# Fitting a nanobody to a bacterial nuclease domain

The site on this target, a bacterial Phage-Barnase-EndoU-ColicinE5/D-RelE like nuclease 2 domain-containing protein, mixes hydrophobic side chains with hydroxyl groups and charges of both signs. A binder must cover the nonpolar surface while replacing the hydrogen bonds that polar groups lose when water is displaced. All structures and outcomes here are computed, and none has been checked by experiment.

Target sequence: MDIVSTISKNGISIRLTDERWKHIILMHPALENKQAQILSTVKNPEYIFKGKGEELLAVFALSKRSYIVVVYKETENDGFIITAYETTDKLWLFKKEIIWNKLS

Starting nanobody (VHH) sequence: EVQLVESGGGLVQPGGSLRLSCAASGYTDDILQMGWYRQAPGKGREFVAAIERTGSTNYADSVKGRFTISRDNSKNTVYLQMNSLRAEDTAVYYCAASPYDSLGTVYWGQGTQVTVSS

Predicted structure:
Amino acid sequence: MDIVSTISKNGISIRLTDERWKHIILMHPALENKQAQILSTVKNPEYIFKGKGEELLAVFALSKRSYIVVVYKETENDGFIITAYETTDKLWLFKKEIIWNKLS
Amino acid sequence: EVQLVESGGGLVQPGGSLRLSCAASGYTDDILQMGWYRQAPGKGREFVAAIERTGSTNYADSVKGRFTISRDNSKNTVYLQMNSLRAEDTAVYYCAASPYDSLGTVYWGQGTQVTVSS
Repeated sequence: MDIVSTISKNGISIRLTDERWKHIILMHPALENKQAQILSTVKNPEYIFKGKGEELLAVFALSKRSYIVVVYKETENDGFIITAYETTDKLWLFKKEIIWNKLS
Repeated sequence: EVQLVESGGGLVQPGGSLRLSCAASGYTDDILQMGWYRQAPGKGREFVAAIERTGSTNYADSVKGRFTISRDNSKNTVYLQMNSLRAEDTAVYYCAASPYDSLGTVYWGQGTQVTVSS
């Protein structure tokens, strides 16, 4: 089982397991060549939104109309990526509670 | 909870057309996209096409120009118009719905058989 990782804005190691990666590319094939972008989005997001429950959504604009969203969880010491996707639904995304953004 | 019901599969000759439908019911408010996957005997399930709530579409390279996905915004229903069908399109076609902020949950339909015989 191969594991890659990145560091969140809170300094927490965030893992992307082989199993989660395979889920992402099955469901969202456009991300097949964007693993590095997924990891960098957690590390250097434009926004972090609060998801359902304890999930966090790290967000980065890919174009004028398209965003990559990485859904992850973290504790004090550990975290993992749950899924990732691209979306054009900016209105839905930006209704969520902002936890952190680059410009503040 | 979301339930997905596919219809429209069948037997067709090469070059023919079919239109698949997938109706979603239950709690659909957080669905990012709906789409179609297919699985031929002895192969893994592969992506075919997806459409977001915004209308943005994505297609597998193998079906571009031949298949069109569309959505009825009022009915939570997606359609797959399949034209210029080929023997390699033979598979069970599954509808899938992906929530925006799930724990990786995907809702799947039961599948509908498409058979293209020469």

Numbering is sequential along each chain and follows no antibody scheme. Initially, the binder's framework residues Tyr37, Phe47 and Trp108 cover target Leu26, Met27 and Pro29. CDR2 meets target Thr87 to Asp89, while CDR1 and CDR3 both reach target Lys52 and Tyr85. Each step mutates the running best and is compared with it.

## Step 1: Tyr100Phe + Asp101Ile

In CDR3, Tyr100 lies against target Tyr85, Asp89 and Trp92, hydrogen-bonding to Asp89 and, through its backbone, to Tyr85. Binder Asp101 bonds to the target's Lys52 backbone and pairs with Lys96, but sits near the like-charged Glu55. Predicted affinity is about the same, and the starting design stays. Phe100 retains only the contact with target Trp92, and Ile101 grazes target Lys52. Relief of charge repulsion may offset the lost bonds.

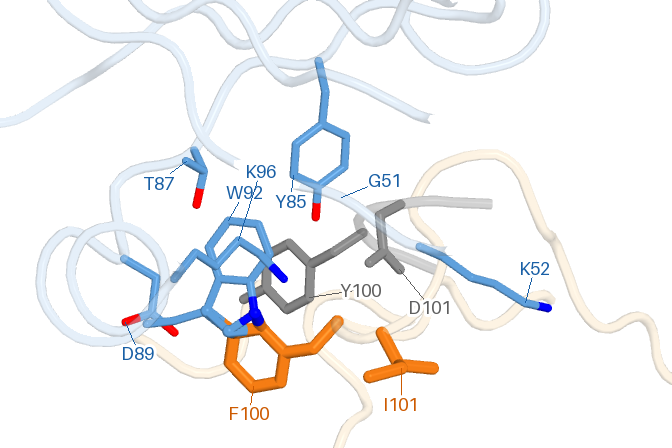
Tyr100Phe + Asp101Ile near target Lys52, Tyr85, Trp92 and Lys96, with old side chains gray, new ones orange and target residues blue. The close-ups each come from a single predicted structure, whose polar contacts are dashed; the description keeps to bonds found in a majority of the models.

## Step 2: Arg53Ile + Tyr100Ser

Arg53 in CDR2 only brushes target Asp89 and Trp92, both of which binder Tyr100 contacts closely. The pair is predicted to impair binding severely and is dropped. No reliable pose emerges, so contacts cannot show whether losing the charge or the ring matters more.

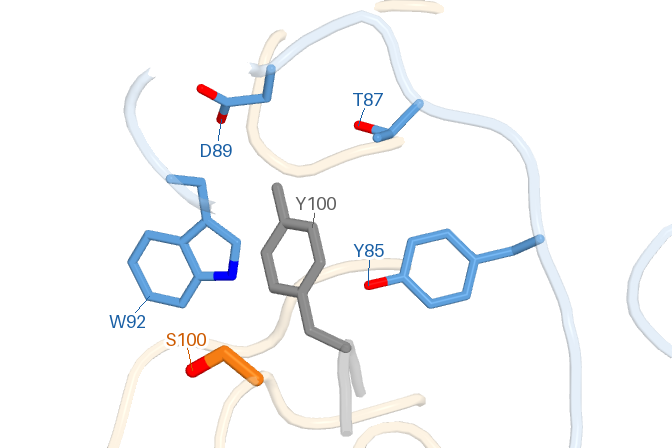
Tyr100Ser beside target Tyr85, Thr87, Asp89 and Trp92.

## Step 3: Leu32Gly + Leu103Met

Leu32 in CDR1 rests on target Tyr85, and Leu103 in CDR3 lightly touches target Arg20, Glu55 and Ile82. Predicted affinity is higher, and both mutations are carried forward. Gly32 has no lasting contact, and Met103 skims target Glu55, Val71 and Thr83. Binder Asp101 no longer sits close to target Glu55, which may help, although binder Gln33 loses its bond to target Met27.

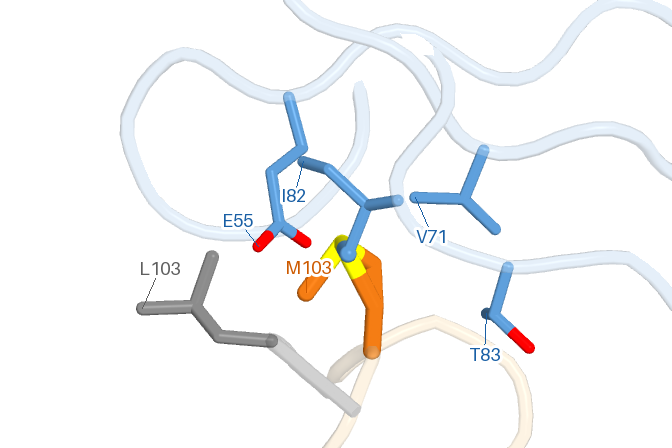
Leu103Met among target Glu55, Val71, Ile82 and Thr83.

## Step 4: Ser98Leu + Gly104Ser

Within CDR3, Ser98 has no stable partner, while Gly104 grazes target Arg20, His23, Ile82 and Thr83. Together the mutations are predicted to improve binding, and they join the running best. Leu98 now lies against target Met27, and Ser104 brushes target Glu55 and Ile82. Fuller burial of the methionine is a plausible cause, though neither mutation is tested alone.

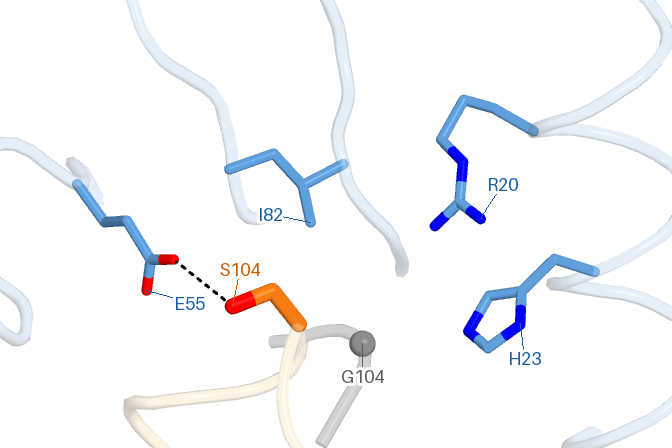
Gly104Ser near target Arg20, His23, Glu55 and Ile82.

## Step 5: Tyr100Met + Met103Val

Tyr100 now hydrogen-bonds to target Thr87 while contacting Tyr85, Asp89 and Trp92, and binder Met103 rests on target Thr83 and Tyr85. Predicted affinity hardly moves, so neither mutation is kept. Met100 preserves the backbone bond to target Tyr85 and packing against Trp92, while Val103 meets target Val71, Ile82 and Thr83. One set of nonpolar contacts seems to substitute for another.

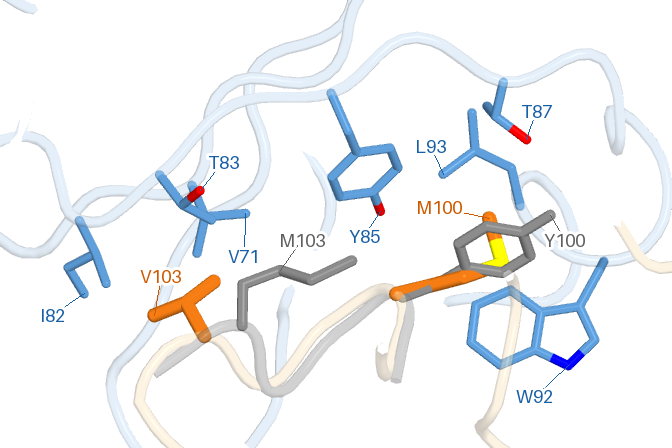
Tyr100Met + Met103Val with target Val71, Ile82, Thr83, Tyr85 and Trp92.

## Step 6: Asp29Leu + Thr54His

Asp29 in CDR1 has no persistent contact, whereas Thr54 in CDR2 hydrogen-bonds to target Thr88 and leans on Asp89. Predicted affinity is much lower, and the pair is discarded. Leu29 remains unengaged, and His54 keeps both interactions while adding packing against target Thr88. These contacts do not explain the loss.

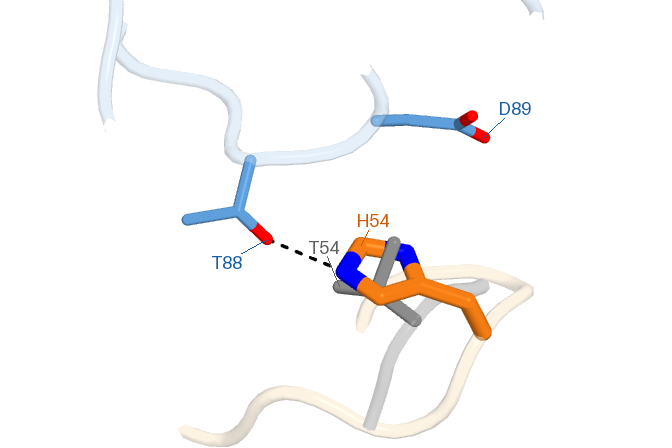
Thr54His beside target Thr88 and Asp89.

## Step 7: Asp29Glu

This mutation lengthens the unengaged CDR1 aspartate by one methylene. Predicted binding is essentially unchanged, and Asp29 stays. Glu29 also finds no partner, as might be expected when the same charge is kept outside the interface.

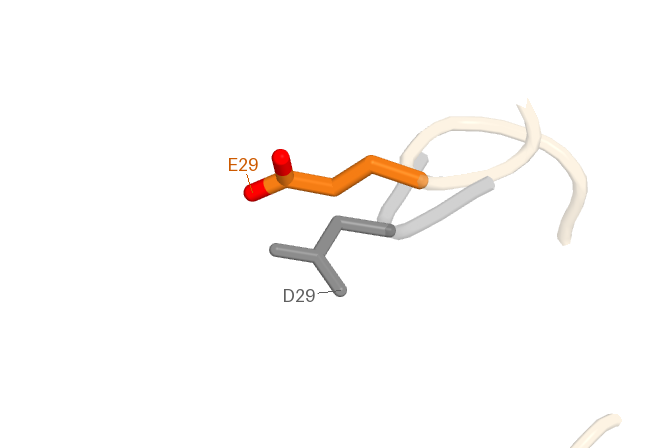
Asp29Glu, with no target residue close enough to draw.

## Step 8: Met103Gly

Glycine removes the CDR3 side chain that rests on target Thr83 and Tyr85. The change is predicted to improve binding and is carried forward. The Gly103 backbone now hydrogen-bonds to target Glu55. Glycine's small size and conformational freedom probably let the loop bring its main chain up to the carboxylate, outweighing the lost packing.

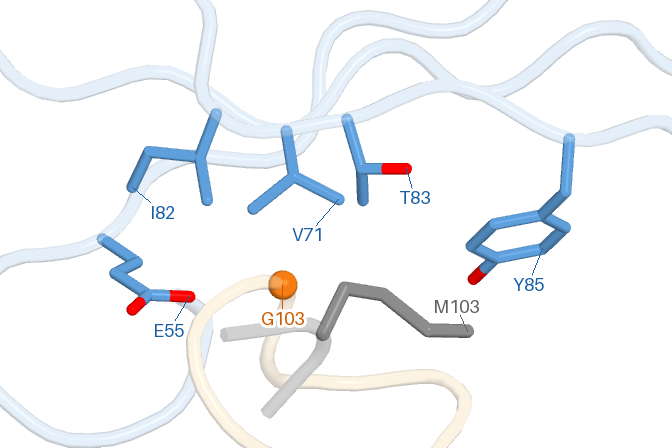
Met103Gly near target Glu55, Thr83 and Tyr85.

## Step 9: Glu52Tyr + Tyr100His

Glu52 in CDR2 hydrogen-bonds to target Thr87 and Thr88, including the latter's backbone. Binder Tyr100 contacts target Tyr85, Thr87, Asp89 and Trp92. The variant has far lower predicted affinity and is set aside. Tyr52 makes no stable contact, while His100 bonds to target Tyr85 and Trp92. Binder Thr54, Asp101 and Gly103 also lose hydrogen bonds, suggesting that both loops are disturbed.

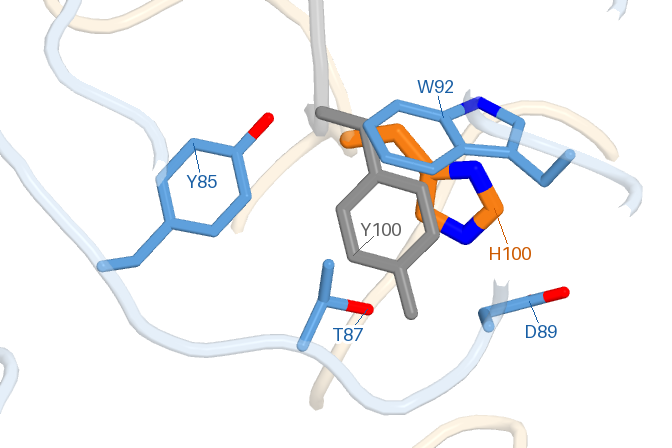
Tyr100His among target Tyr85, Thr87, Asp89 and Trp92.

## Step 10: Val106Leu

Val106 in CDR3 is one of the side chains surrounding target Met27. With leucine, predicted affinity is comparable, and valine is retained. Leu106 contacts the same methionine, so the extra carbon apparently adds little.

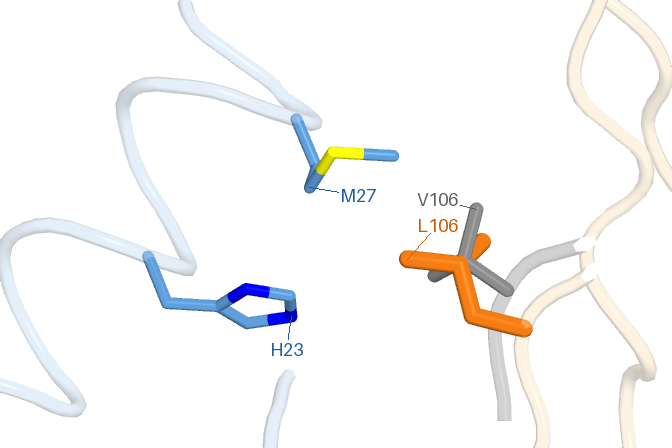
Val106Leu beside target His23 and Met27.

## Step 11: Thr54Ser + Asp101Glu

Thr54 bonds to target Thr88 and touches Asp89. Binder Asp101 shares a backbone hydrogen bond with target Lys52, lies against Trp92 and forms a salt bridge with Lys96. These conservative mutations are predicted to impair binding greatly and are not kept. The polar links survive, but packing against target Asp89 and Trp92 disappears. Threonine's methyl group, aspartate's shorter reach or both may matter for fit.

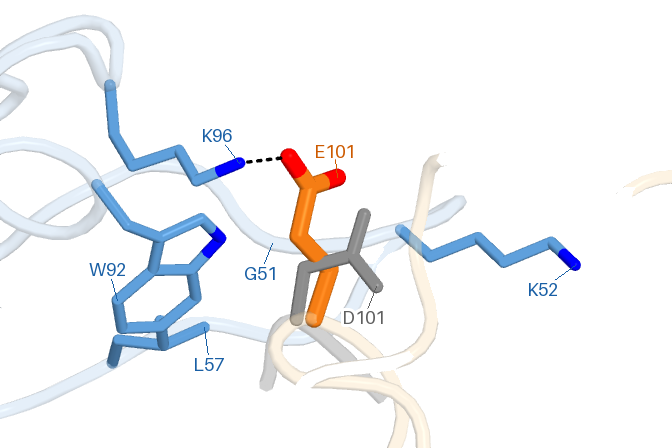
Asp101Glu near target Lys52, Trp92 and Lys96.

## Step 12: Glu52Tyr + Gly103Asn

Glu52 holds target Thr87 and Thr88, and the binder's Gly103 backbone bonds to target Glu55. Predicted affinity is much lower, leaving the running best in place. Tyr52 is again disengaged, Asn103 bonds to target His28 instead, and binder Thr54 and Asp101 lose hydrogen bonds. The resemblance to step 9 points toward Glu52Tyr, without clearing the asparagine.

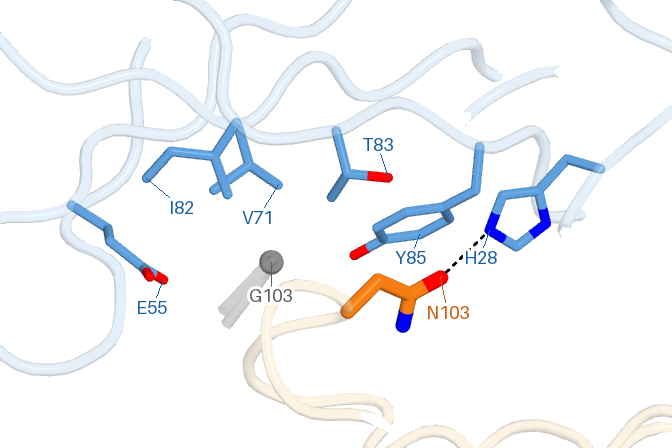
Gly103Asn with target His28, Glu55, Thr83 and Tyr85.

## Step 13: Val106Thr

Threonine swaps a methyl for a hydroxyl where binder Val106 meets target Met27. No appreciable change in binding is predicted, and valine stays. Thr106 only grazes the methionine, which suggests that this contact contributes little.

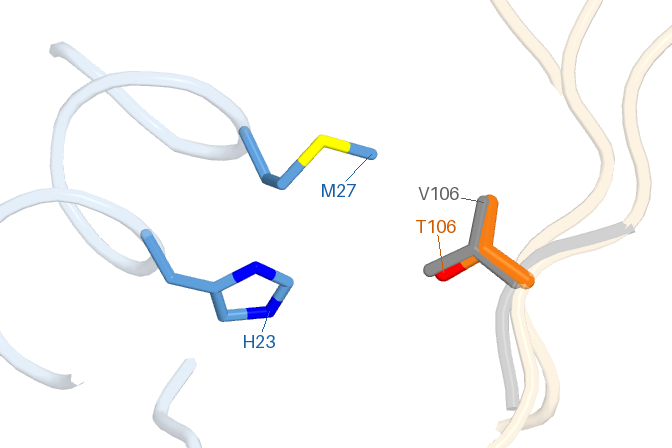
Val106Thr next to target His23 and Met27.

## Step 14: Glu52Asp

Aspartate keeps the charge but shortens the CDR2 side chain that bonds to target Thr87 and Thr88. This single mutation is predicted to impair binding sharply and is rejected. Asp52 scarcely reaches target Thr88 and makes none of the hydrogen bonds. Charge alone appears insufficient, since the carboxylate must also arrive within bonding distance of its donors.

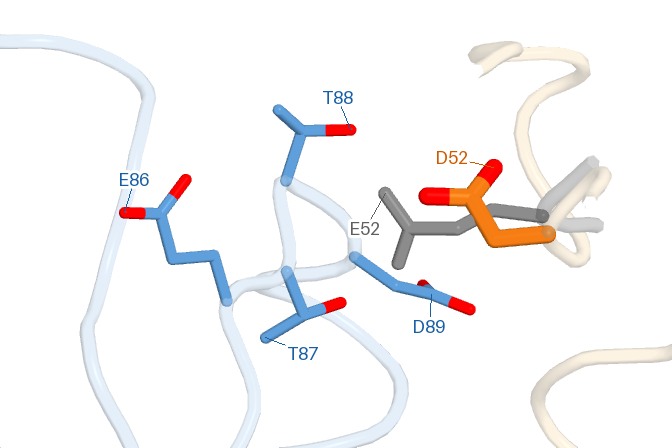
Glu52Asp beside target Glu86, Thr87, Thr88 and Asp89.

## Step 15: Arg53Leu + Val106Arg

Arg53 lies at the fringe of target Asp89 and Trp92, and binder Val106 sits on target Met27. Predicted affinity is far lower, and both mutations are dropped. The variant cannot be placed with confidence. Removing a positive charge near an aspartate, or adding one to a hydrophobic cluster, could each be responsible.

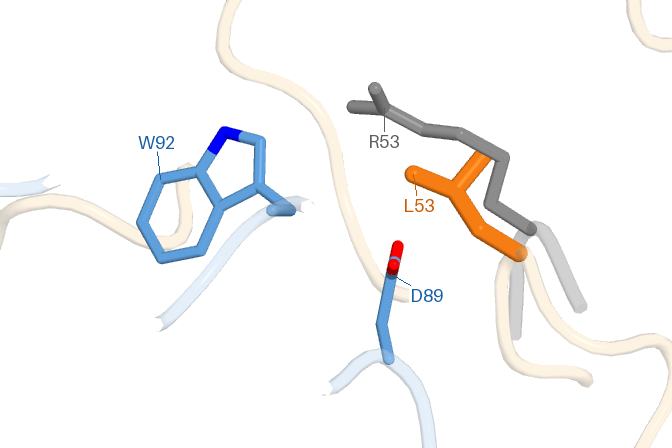
Arg53Leu near target Asp89 and Trp92, with the variant laid onto the earlier design's pose.

## Step 16: Tyr100Phe + Thr105Ile

Tyr100 hydrogen-bonds to target Thr87 amid Tyr85, Asp89 and Trp92, while Thr105, also in CDR3, has no steady partner. Predicted affinity is higher, and the pair enters the running best. Phe100 keeps its backbone bond and packs against target Tyr85, Thr87 and Trp92, while Ile105 stays unengaged. Target Lys96 switches its salt bridge from binder Asp101 to Asp30. A nonpolar ring may suit these aromatic neighbors, but an indirect effect of Ile105 is also possible.

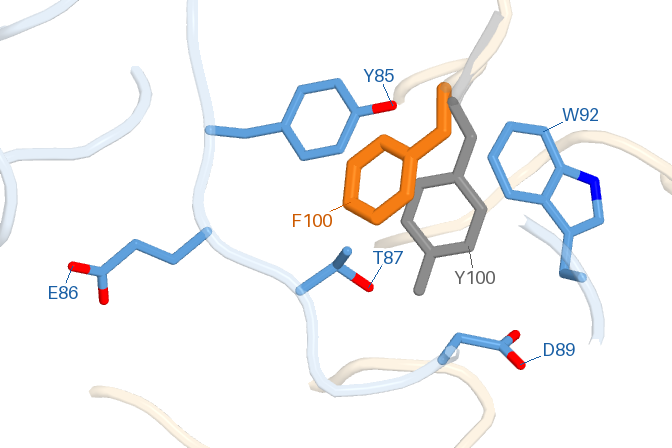
Tyr100Phe among target Tyr85, Thr87, Asp89 and Trp92.

## Step 17: Ser102Pro + Gly103Arg

Ser102 in CDR3 touches target Lys52, and both it and binder Gly103 hydrogen-bond to target Glu55. The mutations are predicted to impair binding heavily and are discarded. Pro102 meets target Val71 and Thr83, and Arg103 lies against target Glu55 without a salt bridge. Both hydrogen bonds are gone, perhaps because proline has no donor and the stiffer, bulkier loop sits differently.

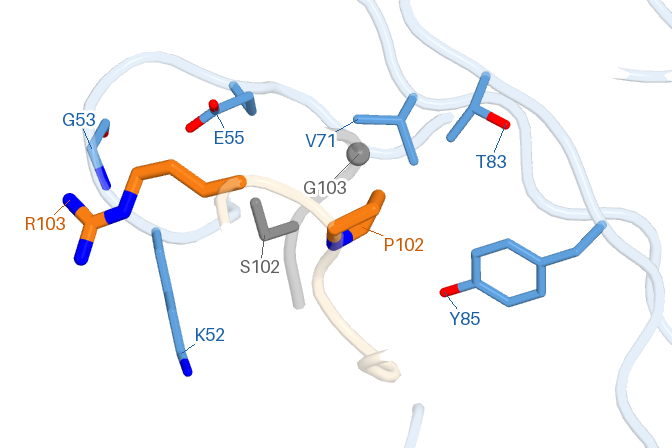
Ser102Pro + Gly103Arg near target Lys52, Glu55, Val71 and Thr83, with the old binder laid onto the new pose.

## Step 18: Thr54Met + Phe100Ile

Thr54 offers its hydroxyl to target Thr88, and binder Phe100 covers target Tyr85, Thr87 and Trp92. Much lower predicted affinity rules the pair out. Met54 touches target Asp89 but loses the hydrogen bond, while Ile100 trades target Thr87 for Leu93. The missing hydroxyl and the missing flat ring are both plausible causes.

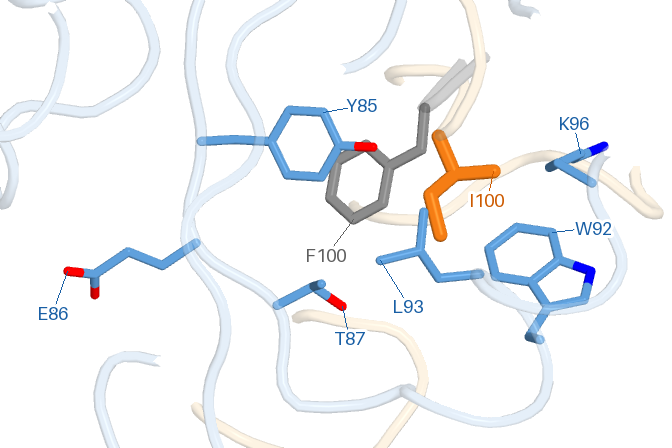
Phe100Ile with target Tyr85, Thr87, Trp92 and Leu93.

## Step 19: Glu52Leu + Gly103Tyr

Both original residues make hydrogen bonds, Glu52 to target Thr87 and Thr88, and Gly103 to target Glu55. Replacing them is predicted to impair binding severely, so the running best stands. The pose shifts, placing Leu52 on target Leu91 and Tyr103 along target Ala61 to Lys64. Losing both polar attachments probably unseats the binder.

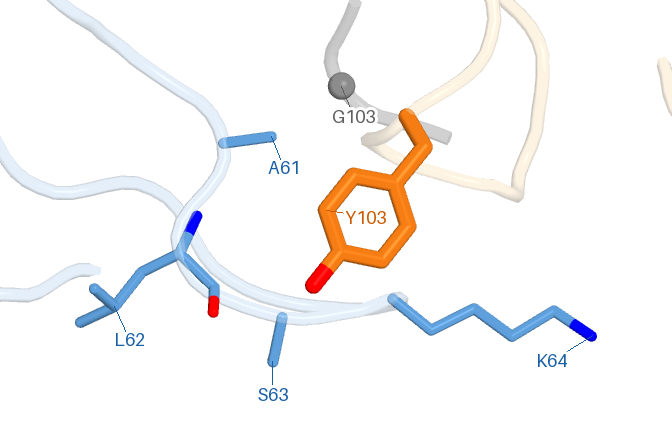
Gly103Tyr near target Ala61, Leu62, Ser63 and Lys64, with the old binder laid onto the new pose.

## Leu32Gly + Ser98Leu + Tyr100Phe + Leu103Gly + Gly104Ser + Thr105Ile

The overall best is the design from step 16. Its predicted affinity is far higher than that of the start, and its interface is modelled with confidence.

Final sequence: EVQLVESGGGLVQPGGSLRLSCAASGYTDDIGQMGWYRQAPGKGREFVAAIERTGSTNYADSVKGRFTISRDNSKNTVYLQMNSLRAEDTAVYYCAALPFDSGSIVYWGQGTQVTVSS

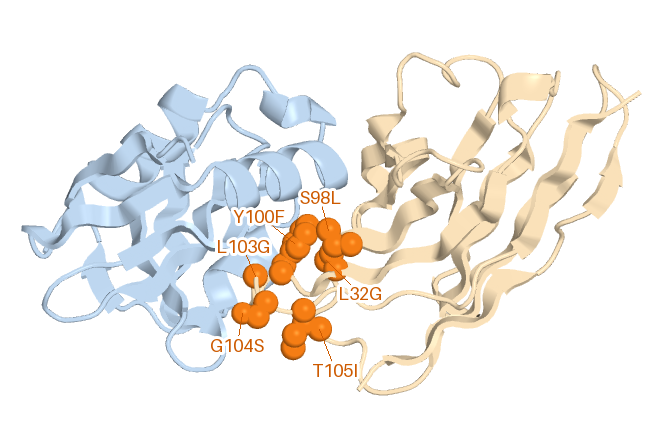
The whole final complex, with the target pale blue, the binder pale orange and side chains that differ from the start as orange spheres.

## What this target wants from a binder

In CDR2, the predictions favor glutamate at position 52, long enough to bond to target Thr87 and Thr88 where aspartate falls short. They also support keeping Thr54, which bonds to target Thr88, and Arg53, which ends in a salt bridge with target Asp89. Every replacement of these two comes with much lower predicted affinity, though always alongside a second mutation.

In CDR3, they favor glycine at 103, within a Ser102, Gly103, Ser104 stretch that hydrogen-bonds to target Glu55. Binder Asp101 adds a backbone link to target Lys52, and Asp30 of CDR1 engages target Trp92 and Lys96. Position 100 appears to suit a large, mostly nonpolar side chain against target Tyr85 and Trp92. Phenylalanine, tyrosine and methionine are accommodated, whereas serine, histidine and isoleucine occur only in pairs predicted to impair binding.

Around target Met27, the favored surface is hydrophobic, built from binder Tyr37, Leu98, Val106 and Trp108, with Phe47 on target Pro29. Position 106 tolerates leucine or threonine, but arginine is suspect. Overall, the predictions argue against shortening or replacing binder Glu52, adding bulk at 103, or trading the hydrogen bonds to target Glu55, Thr87 and Thr88 for nonpolar contact.